# Reading the interface of a minibinder against a NIPSNAP domain

The target is a NIPSNAP domain-containing protein from Stappiaceae, possibly just one domain of it.

Target sequence: MITCYIKYEIEPAKLNEFEEYARMWIPLVEKFGGTHHGYYLPHESPSDLAVCLFSFPSLADYEAYRAKSMEDADCQKAFRFAEETACIRRYDRHFLRPVT

Starting minibinder, 78 residues: MSLFELGIENIRRVLREQGFSPKIIEQVVEQFRIAFRMAKRQGAPISELERIVREQREYLEKGDLPASYRSLWDYMPQ

Predicted structure:
Amino acid sequence: MITCYIKYEIEPAKLNEFEEYARMWIPLVEKFGGTHHGYYLPHESPSDLAVCLFSFPSLADYEAYRAKSMEDADCQKAFRFAEETACIRRYDRHFLRPVT
Amino acid sequence: MSLFELGIENIRRVLREQGFSPKIIEQVVEQFRIAFRMAKRQGAPISELERIVREQREYLEKGDLPASYRSLWDYMPQ
Repeated sequence: MITCYIKYEIEPAKLNEFEEYARMWIPLVEKFGGTHHGYYLPHESPSDLAVCLFSFPSLADYEAYRAKSMEDADCQKAFRFAEETACIRRYDRHFLRPVT
Repeated sequence: MSLFELGIENIRRVLREQGFSPKIIEQVVEQFRIAFRMAKRQGAPISELERIVREQREYLEKGDLPASYRSLWDYMPQ
């Protein structure tokens, strides 16, 4: 099991757009065999911080998902939405081993 | 011609020569456009933008469409 942790720097004026983006991606990750652990938005935090976590059985399964996502029409709509709204300024991906 | 336009022209030329349908060619162009614009928005230097265009062209010319997407992954958030 491998967990992908994504730390986003979001555009604070576009928080509503980022929420819509997140709602697109939860089912898309699961469509390709992932388990989504949710998106988390600032409450008492810097206004530009958001995070998400999701898991795959292995890094190879994650890489298969990414390859398929580049050809999936629903993923393409989500990629386009993020680009058009500019709700994400930058992000970092980290692959973490869960403690069980 | 801008680096952005060069990237699009490379995709269309190479994939047309390889016999891909216009629909698939425009899907690849769309993914490149999104990734390139995201990279610029994130402040990627010109050398990184040149790398994206060069690596994608090289993989497309080898006939490896899946590998051509891998250079874009860092700019296609989820």

The site spans target helices, including Glu63, Met70, Arg80 and Glu83, and strands, including Tyr8 and Tyr91. The binder meets it with helix 2, helix 4 and a C-terminal tail ending in Gln78. All structures and outcomes here come from computation, not experiment.

Each step edits the best design so far, called the parent. Edits always refer to the binder.

## 1. Q27T and Q31N

For the Q27T/Q31N variant, we'd expect binding to be stronger than the starting design's. Both sit on helix 2. Gln27 only grazes target Gln76, whereas Thr27 packs against target Glu71. Asn31 keeps its hold on target Met70 and adds a hydrogen bond to Gln76, while binder Tyr69 gains one to Glu71. Shorter polar side chains seem to fit here, and both edits carry forward.

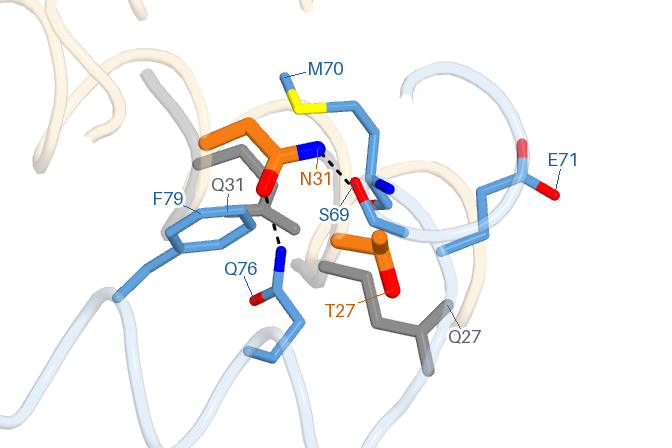
Q27T and Q31N near target Met70, Glu71 and Gln76, with old side chains gray, new ones orange and target residues blue. Only one of the repeated predictions is pictured each time, with dashes for its possible hydrogen bonds; a bond that most other predictions lack is treated as absent in the text.

## 2. W73Y and Q78I

Against the parent, W73Y with Q78I is predicted to make a far poorer binder. On helix 4, Tyr73 loses tryptophan's packing on target Glu63 and Met70. Gln78's amide hydrogen-bonds to target Tyr62 and Tyr65, which isoleucine's side chain cannot do, and the backbone bonds to target Tyr8, Tyr21 and Tyr39 also disappear. The parent stays.

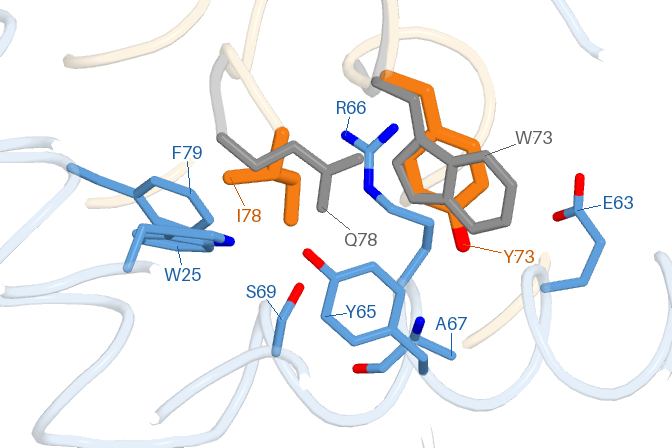
W73Y and Q78I beside target Trp25, Glu63, Tyr65 and Arg66.

## 3. R41M and D74N

With R41M and D74N, the binder is modelled as holding the target much more loosely. Met41, on helix 2, gives up arginine's salt bridge to target Glu83 and its hydrogen bond to that residue's backbone. In the tail, Asn74 reduces a salt bridge with target Arg93 to a hydrogen bond. Either could contribute, and neither edit is kept.

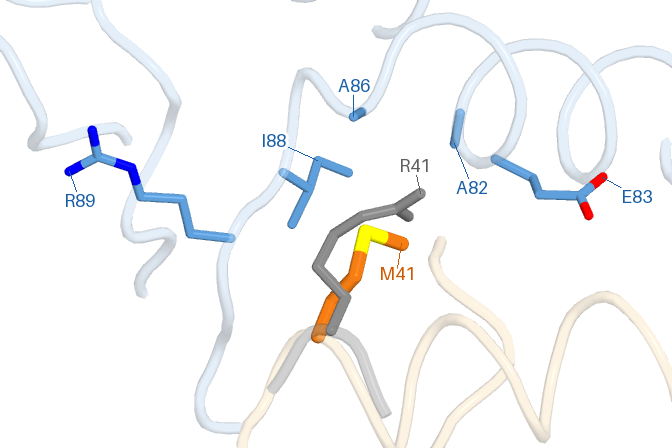
R41M near target Glu83, Ala86 and Arg89.

## 4. E30R, W73F, M76K and P77L

With E30R, W73F, M76K and P77L in place, predicted binding falls sharply. The variant has no reliable pose, so only the parent offers clues. There, Glu30 pairs with target Arg80, which an arginine might repel, and Met76 rests on target Met70 and Phe79, a greasy spot for lysine. The set is dropped.

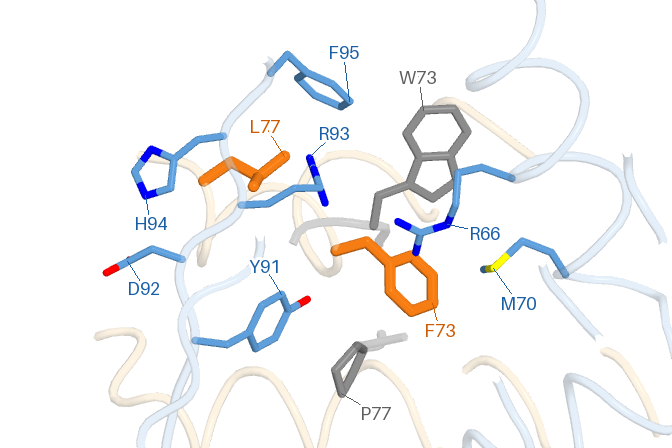
W73F and P77L near target Arg66, Met70 and Tyr91, with the variant laid onto the parent's pose.

## 5. Y69R, R70Y, W73F and P77A

Applied to this binder, Y69R, R70Y, W73F and P77A are predicted to be very detrimental. Arg69 and Tyr70 find no lasting partners, forfeiting contacts with target Met70, Glu71 and Glu63. Phe73 covers less than tryptophan, and Ala77 loses proline's packing on target Ile88. Helix 4 appears to lose much of its grip, and the parent stands.

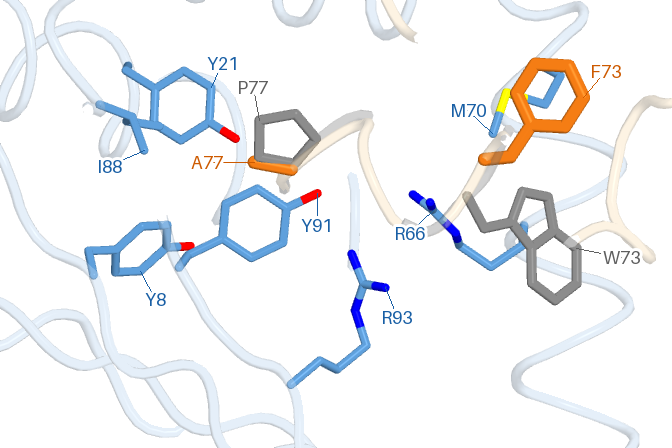
W73F and P77A near target Arg66, Met70, Ile88 and Tyr91.

## 6. R70H and P77W

For the R70H/P77W variant, we'd expect binding to be weaker than the parent's. Trp77 extends proline's packing to target Arg89 and Arg90. However, the shorter, mostly neutral His70 loses the salt bridge to target Glu63, and binder Asp74 loses its backbone bond to target Tyr91. The extra packing apparently doesn't compensate, so both are discarded.

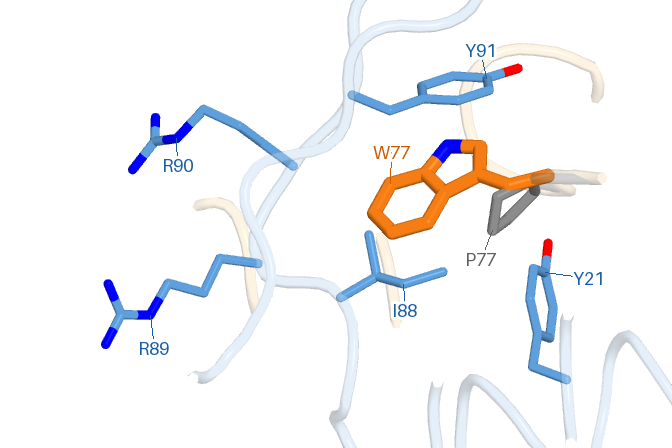
P77W beside target Ile88, Arg89, Arg90 and Tyr91.

## 7. I34M and Q78L

Against the parent, I34M with Q78L is predicted to leave a much poorer binder. Met34, on helix 2, keeps target Phe79 and Arg80 but loses Glu83. Leu78 preserves glutamine's packing and backbone bonds, yet cannot hydrogen-bond to target Tyr62 and Tyr65. Filling this pocket may not be enough, although Met34 could share the blame. Neither is kept.

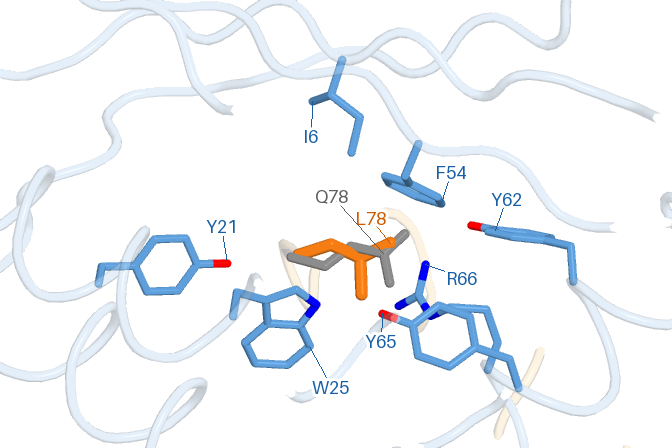
Q78L among target Trp25, Phe54, Tyr62 and Tyr65.

## 8. Y69W and Q78R

With Y69W and Q78R, the modelled hold on the target is far looser. Trp69 keeps target Met70 but loses Glu71. Arg78 finds new hydrogen bonds, but loses those to target Tyr39 and Tyr62 and brings positive charge near target Arg66 and Arg93, probably an unfavorable arrangement. The parent remains.

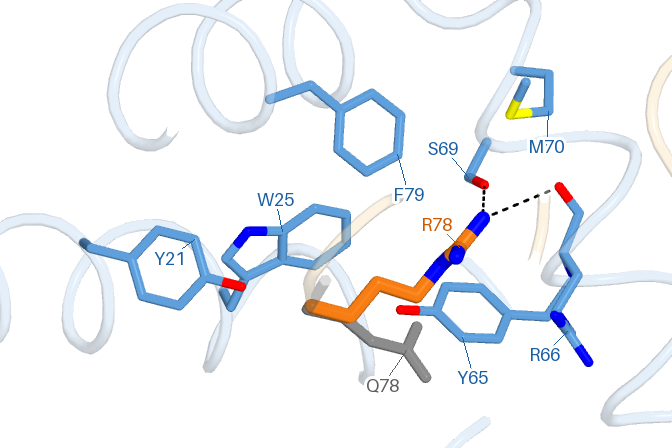
Q78R near target Trp25, Tyr65 and Arg66.

## 9. L15A and Y69H

With L15A and Y69H in place, predicted binding rises. Position 15, on helix 1, makes no lasting target contact before or after. His69, another polar ring, reproduces tyrosine's packing on target Met70 and Glu71 and its hydrogen bond to Glu71. The contacts don't explain the gain, but this becomes the parent.

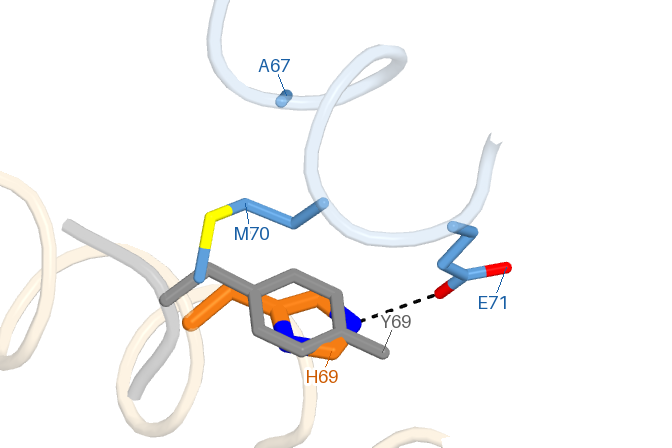
Y69H beside target Ala67, Met70 and Glu71.

## 10. I34H, L65R, W73Q and Y75K

Applied together, I34H, L65R, W73Q and Y75K are predicted to be strongly detrimental. No dependable pose emerges. In the parent, Leu65 and Tyr75 only brush the target, while Ile34 and Trp73 pack broadly, so making those two polar is the likelier cause. All are dropped.

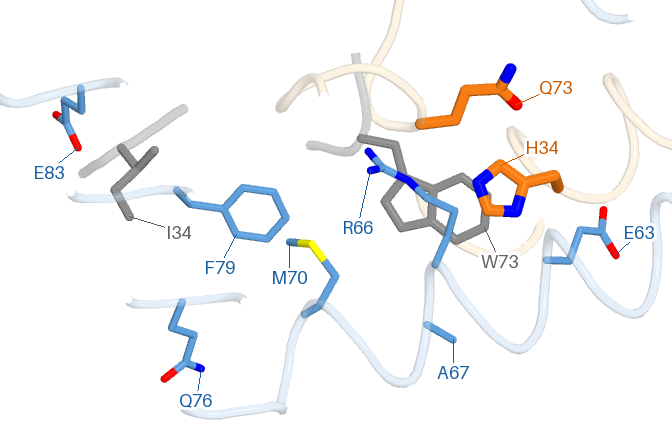
I34H and W73Q near target Arg66, Met70, Phe79 and Glu83.

## 11. N31Y and I34D

For the N31Y/I34D variant, we'd expect binding to be far weaker than the parent's. Tyr31 adds packing on target Phe79 but surrenders asparagine's hydrogen bonds. Asp34 trades isoleucine's packing for a salt bridge to target Arg80, while sitting near the like-charged Glu83. Binder His69 also loses target Glu71. The new contacts seem poor replacements, and the parent stays.

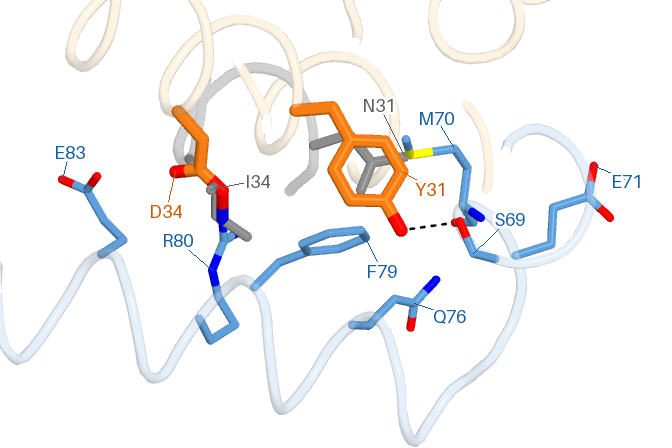
N31Y and I34D near target Met70, Phe79, Arg80 and Glu83.

## 12. M38Y, R70D, W73F and P77V

Against the parent, M38Y, R70D, W73F and P77V are predicted to give a far poorer binder. Position 38 moves from target Glu83 to Tyr91, and Asp70 pairs with target Arg66 instead of Glu63. Phe73 leaves target Met70 for Tyr62, Arg93 and Phe95, while Val77 leaves Ile88 for Ile6 and Tyr8. This suggests a shifted, less favorable fit, and the set is rejected.

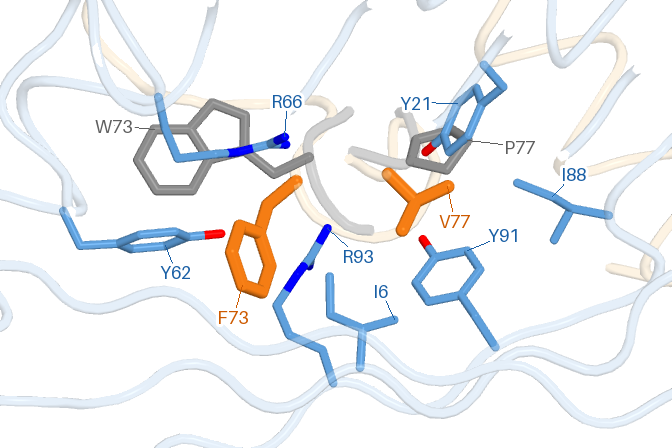
W73F and P77V near target Ile6, Tyr62, Tyr91 and Arg93.

## 13. R41H and R70W

With R41H and R70W, the binder is expected to hold the target more loosely. Both arginines lose their salt bridges, to target Glu83 and Glu63 respectively. His41 merely skims target Ile88, and Trp70 packs on target Arg66. These rings seem unable to replace arginine's reach and charge, so neither carries forward.

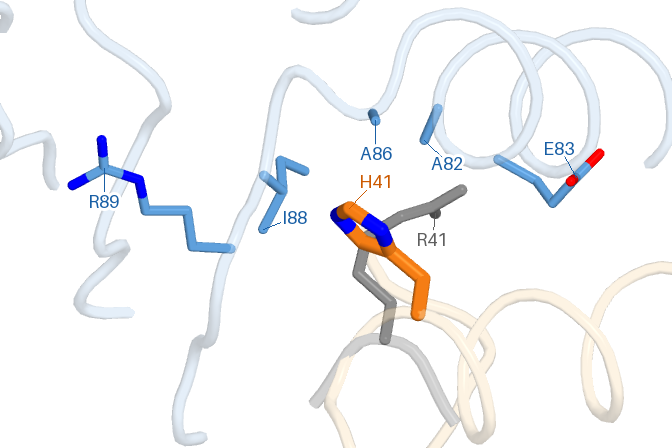
R41H near target Glu83, Ala86 and Ile88.

## 14. E30Q, I34N, R41H and D74E

With E30Q, I34N, R41H and D74E in place, predicted binding falls steeply. Gln30 and Asn34 leave target Arg80 and hydrogen-bond to the backbones of target Ile88 and Arg89. His41 loses target Glu83, and Glu74 lacks aspartate's bridge to target Arg93. Helix 2 appears to have slid out of position. The parent stands.

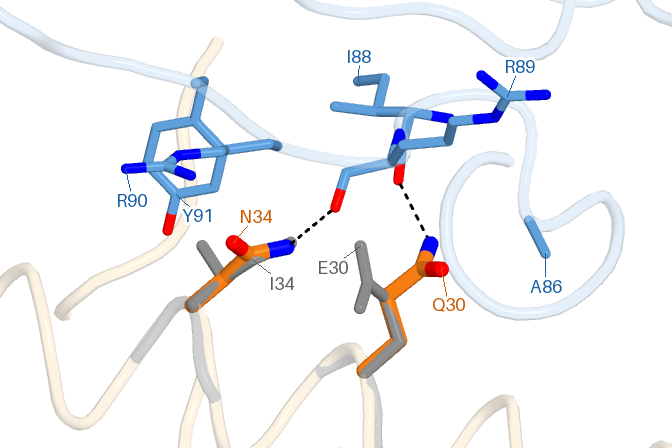
E30Q and I34N near target Ile88, Arg89 and Tyr91, with the parent laid onto the new pose.

## 15. R37E, Q42M, S68A and D74P

Applied to this binder, R37E, Q42M, S68A and D74P are predicted to be beneficial. Met42 extends glutamine's packing on target Arg90 to Tyr91, which binder Met38 now contacts too. Pro74 keeps the backbone bond to Tyr91 and may stiffen the tail. Position 68 still has no lasting contact.

There are apparent costs: Glu37 puts like charge beside target Glu83, and positions 37, 41 and 74 lose their salt bridges. Better packing plausibly outweighs this, though no edit can be credited alone. All four carry forward.

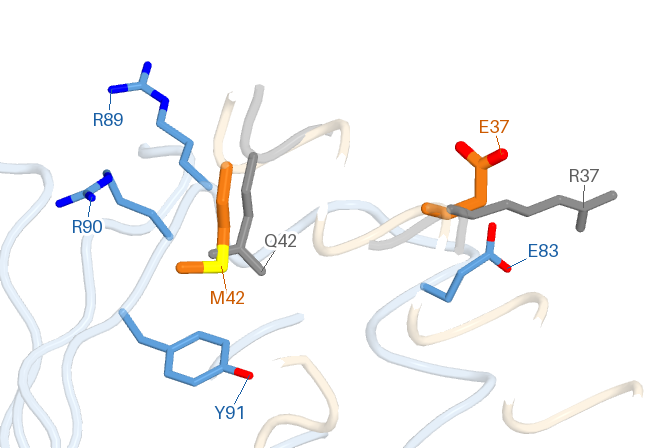
R37E and Q42M near target Glu83, Arg90 and Tyr91.

## 16. R41F, M42D, Y75F and Q78S

For R41F with M42D, Y75F and Q78S, we'd expect binding to be far weaker than the parent's. Phe41 cannot hydrogen-bond to target Glu83's backbone, and Asp42 loses methionine's packing. Phe75, like tyrosine, hardly engages. Ser78 keeps the backbone bonds but seems too short, losing target Ile6, Tyr62, Arg66 and Arg93. The parent stays.

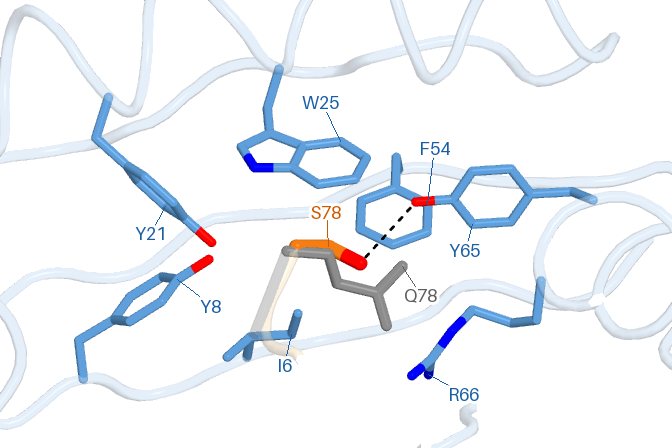
Q78S among target Ile6, Trp25, Phe54 and Tyr65.

## What this target wants

The best design comes from step 15 and carries L15A, Q27T, Q31N, R37E, Q42M, S68A, Y69H and D74P. It is predicted to bind far better than the start, with a confidently modelled interface.

Final sequence: MSLFELGIENIRRVAREQGFSPKIIETVVENFRIAFEMAKRMGAPISELERIVREQREYLEKGDLPAAHRSLWPYMPQ

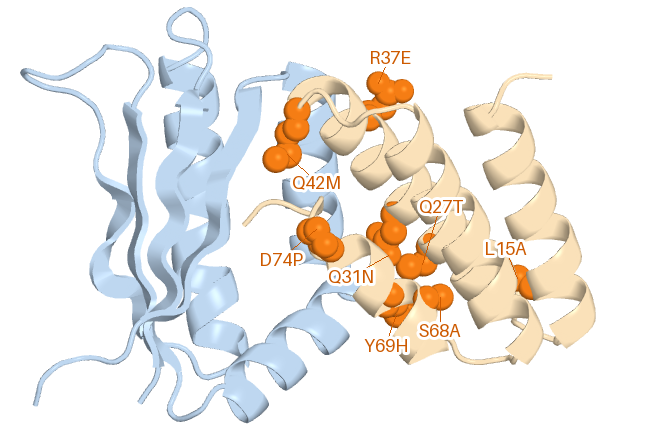
The final complex, with the target pale blue, the binder pale orange and side chains changed from the start as orange spheres.

Every step combines edits, so single-position lessons are inferences. In the tail, the predictions favor Gln78, which both packs and hydrogen-bonds in the target's tyrosine-lined pocket, preceded by nonpolar Met76 and Pro77. On helix 4, they favor Trp73's broad ring over target Arg66 and Met70, Arg70 opposite target Glu63, and a polar ring at 69 beside target Glu71.

On helix 2, they favor small polar residues at 27 and 31, Glu30 opposite target Arg80, hydrophobic Ile34 on target Phe79, Arg41 reaching target Glu83's backbone, and methionines at 38 and 42 against target Tyr91.

The salt bridges from binder positions 37, 41 and 74 look expendable. The predictions argue against replacing Gln78 or either arginine at 41 and 70, shrinking Trp73, or making position 34 polar.